Our target was a response regulatory domain-containing protein from Chloroflexota, possibly just one domain of it, and our binder was a 122-residue nanobody.

The target sequence: MMTKTVQALIIDDDAYNVYVMERFLDKENISYVTIGDTSNLEDELDRCEQIDLVLLDLEMPHKDGYEVIDILKERYGDSVPIVACTVHTAEINRARKIGFSGFIAKPLDMDRFSDQISRILSGEEIWEAR

The starting nanobody: QVQLVESGGGLVQAGGSLRLSCAASGRLTSDYVMGWFRQAPGKERDIVAAISRKNGRTYYADSVKGRFTISRDNAKNTVYLQMNSLKPEDTAVYYCNAYRYDRSSGEYENSWGQGTQVTVSS

Structure prediction before any mutation:
Amino acid sequence: MMTKTVQALIIDDDAYNVYVMERFLDKENISYVTIGDTSNLEDELDRCEQIDLVLLDLEMPHKDGYEVIDILKERYGDSVPIVACTVHTAEINRARKIGFSGFIAKPLDMDRFSDQISRILSGEEIWEAR
Amino acid sequence: QVQLVESGGGLVQAGGSLRLSCAASGRLTSDYVMGWFRQAPGKERDIVAAISRKNGRTYYADSVKGRFTISRDNAKNTVYLQMNSLKPEDTAVYYCNAYRYDRSSGEYENSWGQGTQVTVSS
Repeated sequence: MMTKTVQALIIDDDAYNVYVMERFLDKENISYVTIGDTSNLEDELDRCEQIDLVLLDLEMPHKDGYEVIDILKERYGDSVPIVACTVHTAEINRARKIGFSGFIAKPLDMDRFSDQISRILSGEEIWEAR
Repeated sequence: QVQLVESGGGLVQAGGSLRLSCAASGRLTSDYVMGWFRQAPGKERDIVAAISRKNGRTYYADSVKGRFTISRDNAKNTVYLQMNSLKPEDTAVYYCNAYRYDRSSGEYENSWGQGTQVTVSS
């Protein structure tokens, strides 16, 4: 099996956060699927065929990121890195204990983001609160 | 359904300043993100700056940080781009963009203006 383009799943209900993340991924030539409303999360996930990493915000109105992680791990197992991307950097230790594969603080920095994503895709866990 | 009209482009010498305006019409709710993009000849359209209508958070491309300032006037449904210390490399068509996630359809709403030319001469 040969995958030509890396695809990210963005789960974040804030239009600004999604807008900026998509621009960063565009510069990395990473394609993406965005879920901004977790009300029908499992139906939305059924439409995703190939996901190589998940970028998940922890604060959302219907299901927060901690409620979503169990659904994602059931669907993708341990083979797809699930990375918390959030302004709530005090949550880093909780995210580690719950089973996230990484943690990236917002606001995102394009120079650091490129390195962070490359390392995540190579199998490294990133735990950066700043 | 948002319509965008840019203004303020023109010819300016290097080191000069311009202020672009983007007037939005239609139903512009607080969940929109407004942005400026530019497309130089032979290049793809790139983000320059963005601002959240909700809380005023801003984003700037590295190439313009410290020189450009995005601002908003929500009462007038207008977004501005103050461009200082202009360089010939800033020559491009500048586009205003309004972006929103439509929760009812699950689709992103993306509205573009027609663009305004900025030319910076050496």

The site took in the target's helix face from A15 to R23, the acidic stretch D12 to D14, a strand and loop from V33 to D37, and nearby E44 and R47. Numbering is sequential along each chain, with no antibody scheme. Every structure and every change in binding you will meet was computed, and none was measured.

## Mutant 1

We began in the binder's CDR3, with Y to T at position 99. The tyrosine lay against target Y19 and hydrogen-bonded to E22. This variant was dropped, as it was predicted to bind worse. The complex could not be placed reliably; threonine was probably too short to do either job.

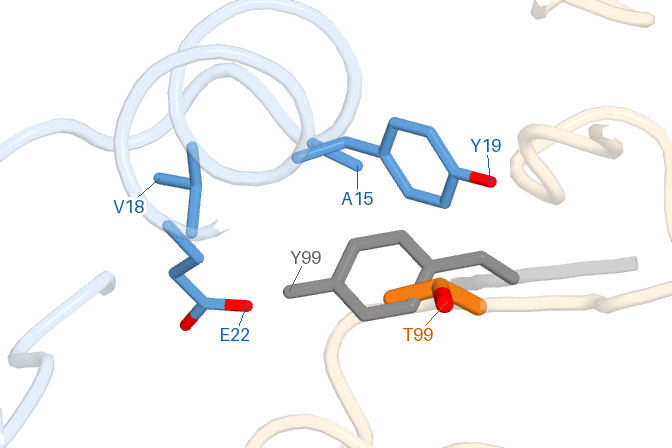
Y to T at position 99 beside target A15, V18, Y19 and E22, with the old side chain gray, the new one orange and the target's residues blue. Dashes in these pictures mark polar contacts in a single prediction; the text counts only contacts that most of the models share.

## Mutant 2

Next came V to L at position 33 in CDR1, with S to N at position 52 in CDR2. The valine nestled against target A15, Y16 and Y19, and the serine against Y16. Predicted binding deteriorated versus the running best. No dependable arrangement emerged. Either larger residue may have crowded the helix.

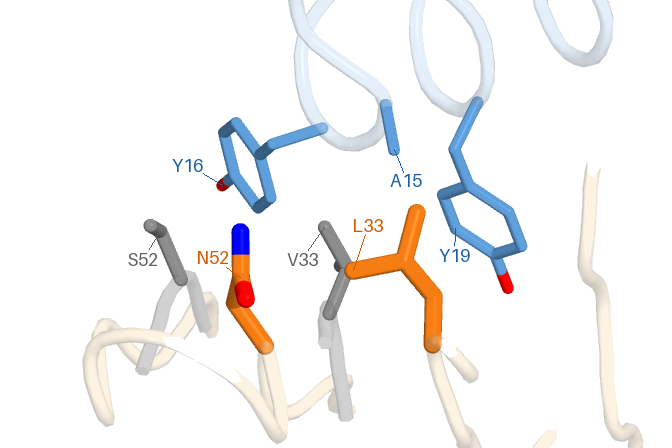
V to L at position 33 and S to N at position 52, with target A15, Y16 and Y19.

## Mutant 3

This paired V to M at position 33, against the same helix, with R to H at position 103, where CDR3 only grazed target D37. Following these mutations, modelled binding was reduced. The docking was uncertain, and although crowding at 33 seemed plausible, the two changes could not be separated.

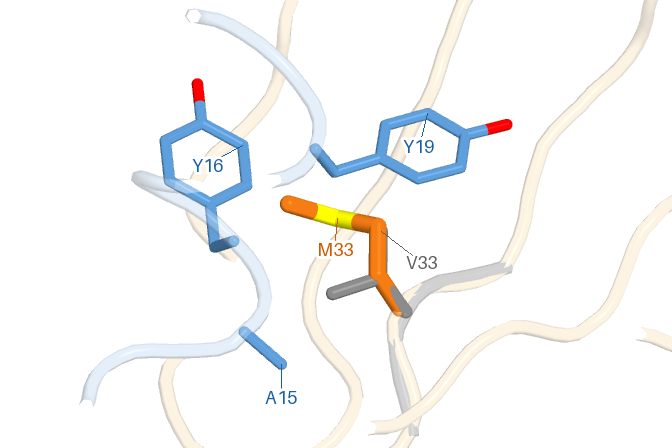
V to M at position 33, laid onto the earlier design's pose, with target A15, Y16 and Y19.

## Mutant 4

Here V to M at position 33 came with R to Y at position 57. That CDR2 arginine formed a salt bridge with target D14, hydrogen-bonded to N17 and leaned on Y16. For this binder, the pair hindered predicted binding. The model offered no trustworthy complex, and either added bulk or lost charge could have been responsible.

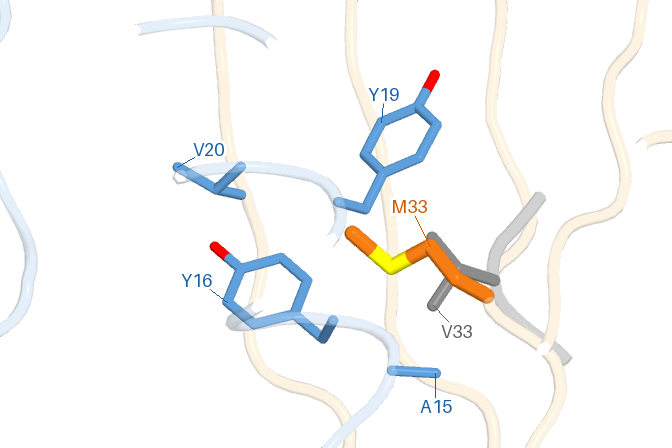
V to M at position 33, with target A15, Y16, Y19 and V20.

## Mutant 5

We then had R to K at position 103 and E to R at position 107, both in CDR3. The arginine skimmed target D37, and the glutamate had no lasting partner. The computed verdict was strongly beneficial, and both mutations entered the running best.

K103 still only brushed D37, while R107 sat near the like-charged target R47, which hardly explained the gain. Elsewhere, binder Y99 settled against E22, Y101 against D37, and Y108 hydrogen-bonded to the D12 backbone. Removing a negative charge near an acidic surface may have helped, but neither mutation was tested alone.

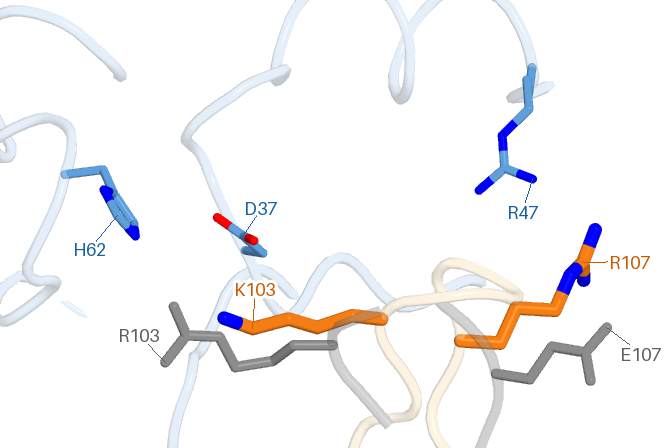
R to K at position 103 and E to R at position 107, with target D37, R47 and H62.

## Mutant 6

Now take Y to M at position 108. This CDR3 tyrosine bonded to the target's D12 backbone and covered A15, V18, T34 and G36. The mutation was worth a look, because it impaired predicted binding. Methionine kept only V18 and T34, suggesting that a flexible hydrophobic chain could not replace the ring and its hydroxyl.

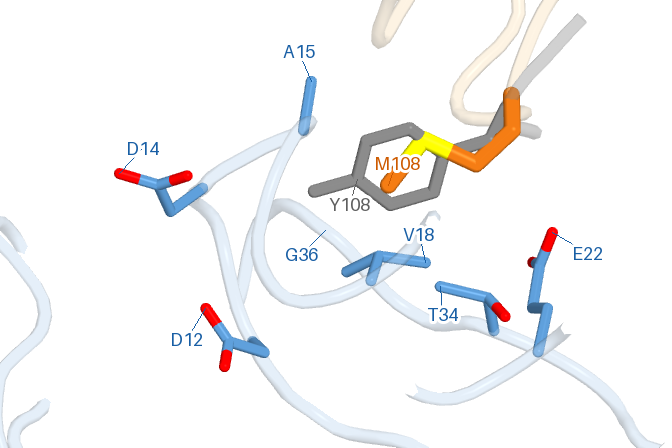
Y to M at position 108, with target D12, D14, A15, V18, E22, T34 and G36.

## Mutant 7

In CDR1 came D to N at position 31, where the aspartate scarcely reached target A15. The prediction was essentially no gain, no loss, and the running best stayed. Asparagine hydrogen-bonded to the backbones of D13 and A15, and binder Y99 picked up V18. Perhaps the new bonds merely replaced bonds to water.

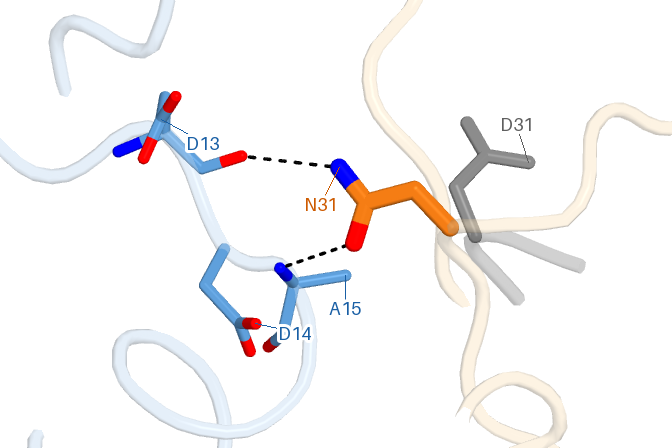
D to N at position 31, with target D13, D14 and A15.

## Mutant 8

With Y to N at position 108, we returned to the ring spanning the target's helix and strand. Computed binding deteriorated sharply versus the running best. Asparagine found target E22 but gave up the tyrosine's contacts, while binder Y99 lost A15 and Y101 lost D37. The ring had apparently supported its neighbours too.

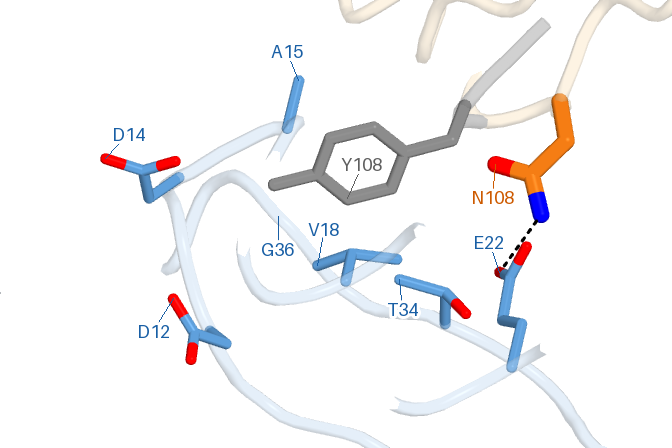
Y to N at position 108, with target D12, D14, A15, V18, E22, T34 and G36.

## Mutant 9

V to E at position 33 changed, on its own, the residue tucked against target A15, Y16 and Y19. Following this mutation, predicted binding was greatly reduced. No convincing complex formed. This snug, nonpolar spot probably tolerated neither the charge nor the extra length.

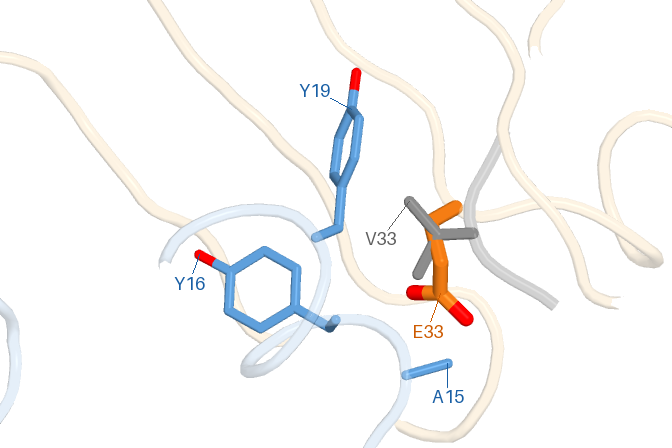
V to E at position 33, with target A15, Y16 and Y19.

## Mutant 10

In CDR3, Y to W at position 101 accompanied G to R at position 106. The tyrosine rested on target G36 and D37; the glycine glanced off T34 and E44. The pair was about binding-neutral in the model and was left behind.

Tryptophan added I35, and arginine made a salt bridge with E44. But that arginine also approached target R47, and binder Y99 lost its packing against E22, so gains and costs may have cancelled.

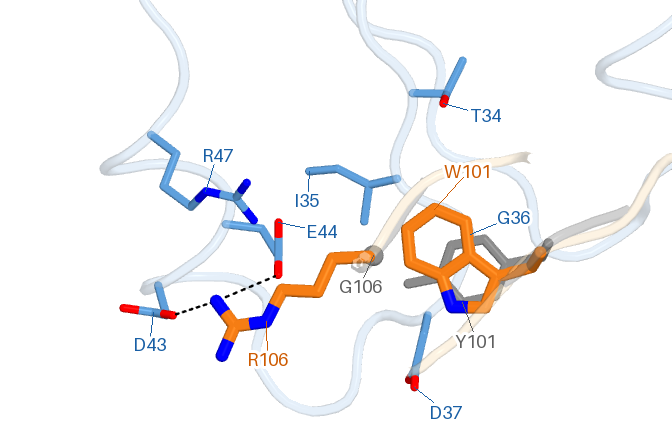
Y to W at position 101 and G to R at position 106, with target T34, I35, G36, D37, E44 and R47.

## Mutant 11

Y to V at position 108 again replaced the tyrosine that reached across to the target's D12 backbone. The predicted verdict was heavily detrimental. Valine held no stable contact, binder Y99 lost A15, and Y101 shifted from D37 toward T34. A small hydrophobic residue presumably could not span the gap.

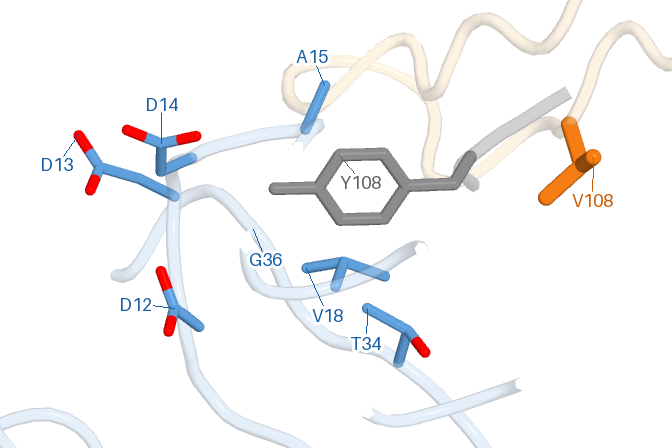
Y to V at position 108, with target D12, D13, D14, A15, V18, T34 and G36.

## Mutant 12

Farther along CDR3 came N to Y at position 110, where the asparagine had no consistent hold on the target. This was worth a look, because it improved predicted binding, and it joined the running best.

The tyrosine lay on target Y19 and hydrogen-bonded to E22 and R23. Binder Y108 also gained backbone hydrogen bonds involving D13, D14 and T34. The new ring likely both reached the helix and steadied the loop.

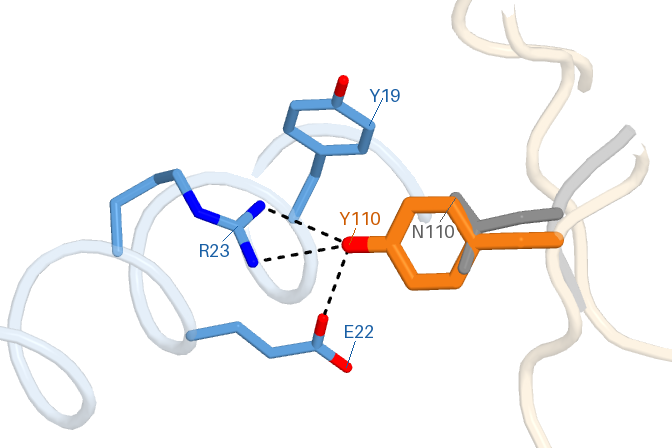
N to Y at position 110, with target Y19, E22 and R23.

## Mutant 13

D to N at position 31 returned on this new background, the aspartate still just brushing target A15. The variant brought no real gain or loss in predicted binding and was not kept. The bonds to the D13 and A15 backbones reappeared, and binder R107 met target V33, but binder N97 lost its bond to Y19. The exchange seemed roughly even.

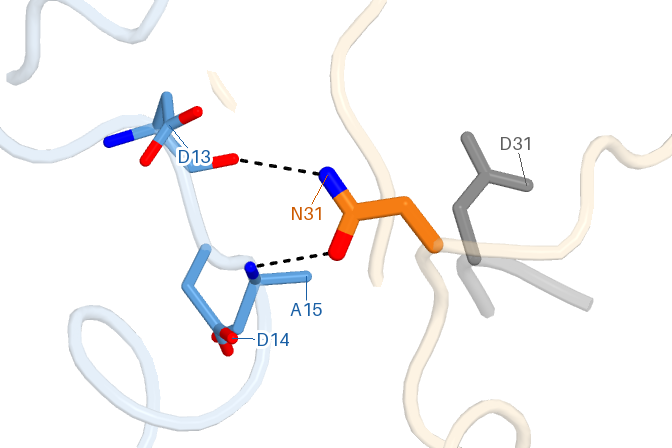
D to N at position 31, with target D13, D14 and A15.

## Mutant 14

R to Y at position 57 now came alone, with the arginine lying along target Y16 and hydrogen-bonding to N17. Modelled binding deteriorated versus the running best. Tyrosine kept Y16 but lost N17, suggesting that arginine's polar tip mattered. Binder N97 also lost its bond to Y19, and R107 lost a salt bridge it had by then formed with E44.

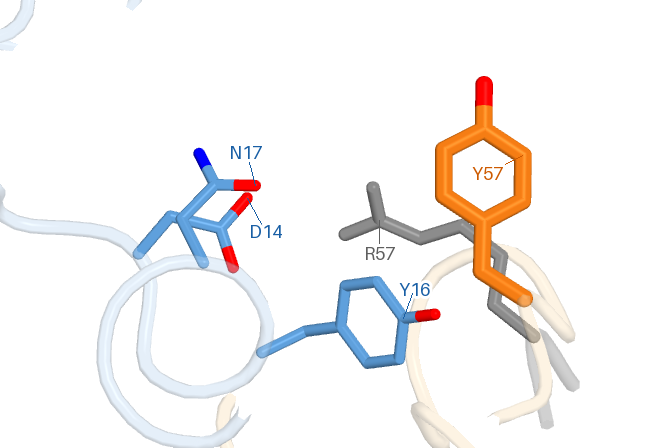
R to Y at position 57, with target D14, Y16 and N17.

## Mutant 15

Consider Y to R at position 99, where the ring now covered target A15, V18, Y19 and E22, and bonded to E22. Following the mutation, expected binding was severely reduced. The binder's placement became unreliable. Although arginine might have paired with E22, its failure alongside threonine's suggested a need for the ring.

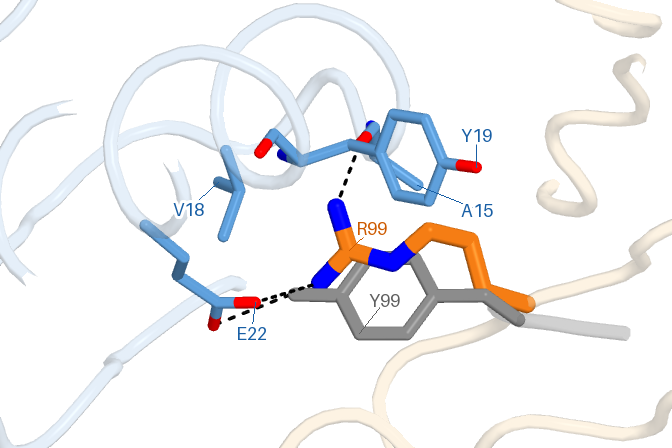
Y to R at position 99, with target A15, V18, Y19 and E22.

## Mutant 16

Y to T at position 110 replaced the side chain engaging target Y19, E22 and R23. For this binder, the mutation hindered predicted binding. Threonine made no persistent contact, and binder Y108 lost its added bonds to D13, D14 and T34. A new salt bridge between binder D46 and target K27 did not compensate. Like asparagine, threonine was probably too short.

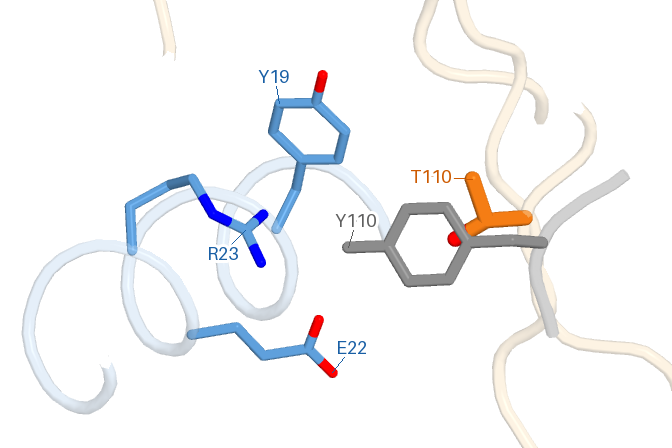
Y to T at position 110, with target Y19, E22 and R23.

## Mutant 17

Y to I at position 101 changed the CDR3 residue resting on target G36 and D37. The computed verdict was beneficial, and the mutation was kept. Isoleucine touched only G36, while binder D31 packed against A15 and bonded to its backbone, despite nearing the like-charged D14. A smaller residue may have let the binder seat better, but the contacts left the reason open.

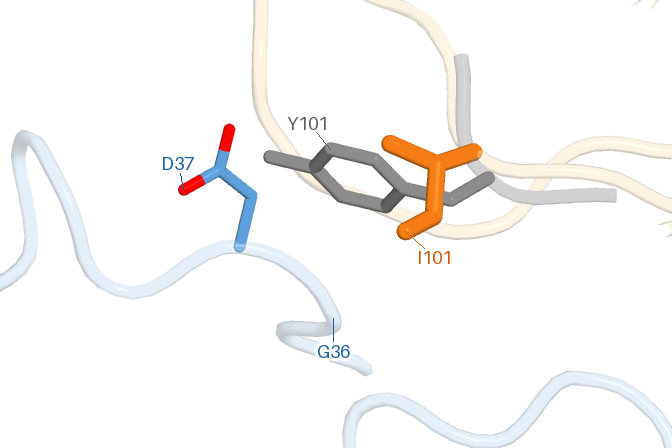
Y to I at position 101, with target G36 and D37.

## The overall best

That mutant was the overall best, carrying I101, K103, R107 and Y110. It was predicted to bind far better than the start, with a confidently modelled interface.

Its sequence: QVQLVESGGGLVQAGGSLRLSCAASGRLTSDYVMGWFRQAPGKERDIVAAISRKNGRTYYADSVKGRFTISRDNAKNTVYLQMNSLKPEDTAVYYCNAYRIDKSSGRYEYSWGQGTQVTVSS

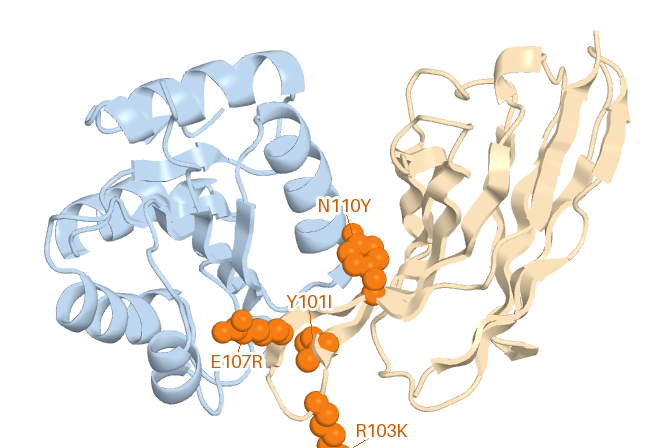
The whole final complex, with the target pale blue, the binder pale orange and the side chains that differ from the start as orange spheres.

So what did this target want? The predictions favored tyrosines at binder positions 99, 108 and 110, each combining ring packing with hydrogen bonding. Y99 and Y110 engaged the helix around target Y19 and E22, while Y108 linked helix, strand and the backbone of D12 to D14. They also favored a compact valine at binder position 33, against target A15, Y16 and Y19, and arginine at 57, beside Y16 and N17.

Toward the acidic edge, they favored isoleucine over tyrosine at 101, and K103 together with R107, which ended up paired with target E44. Extra contacts from 31, or from 101 and 106 together, brought no clear predicted gain. The changes to avoid, by these predictions, were removing any of those key rings, swapping R57 for tyrosine, and putting a negative charge, or probably extra bulk, at 33.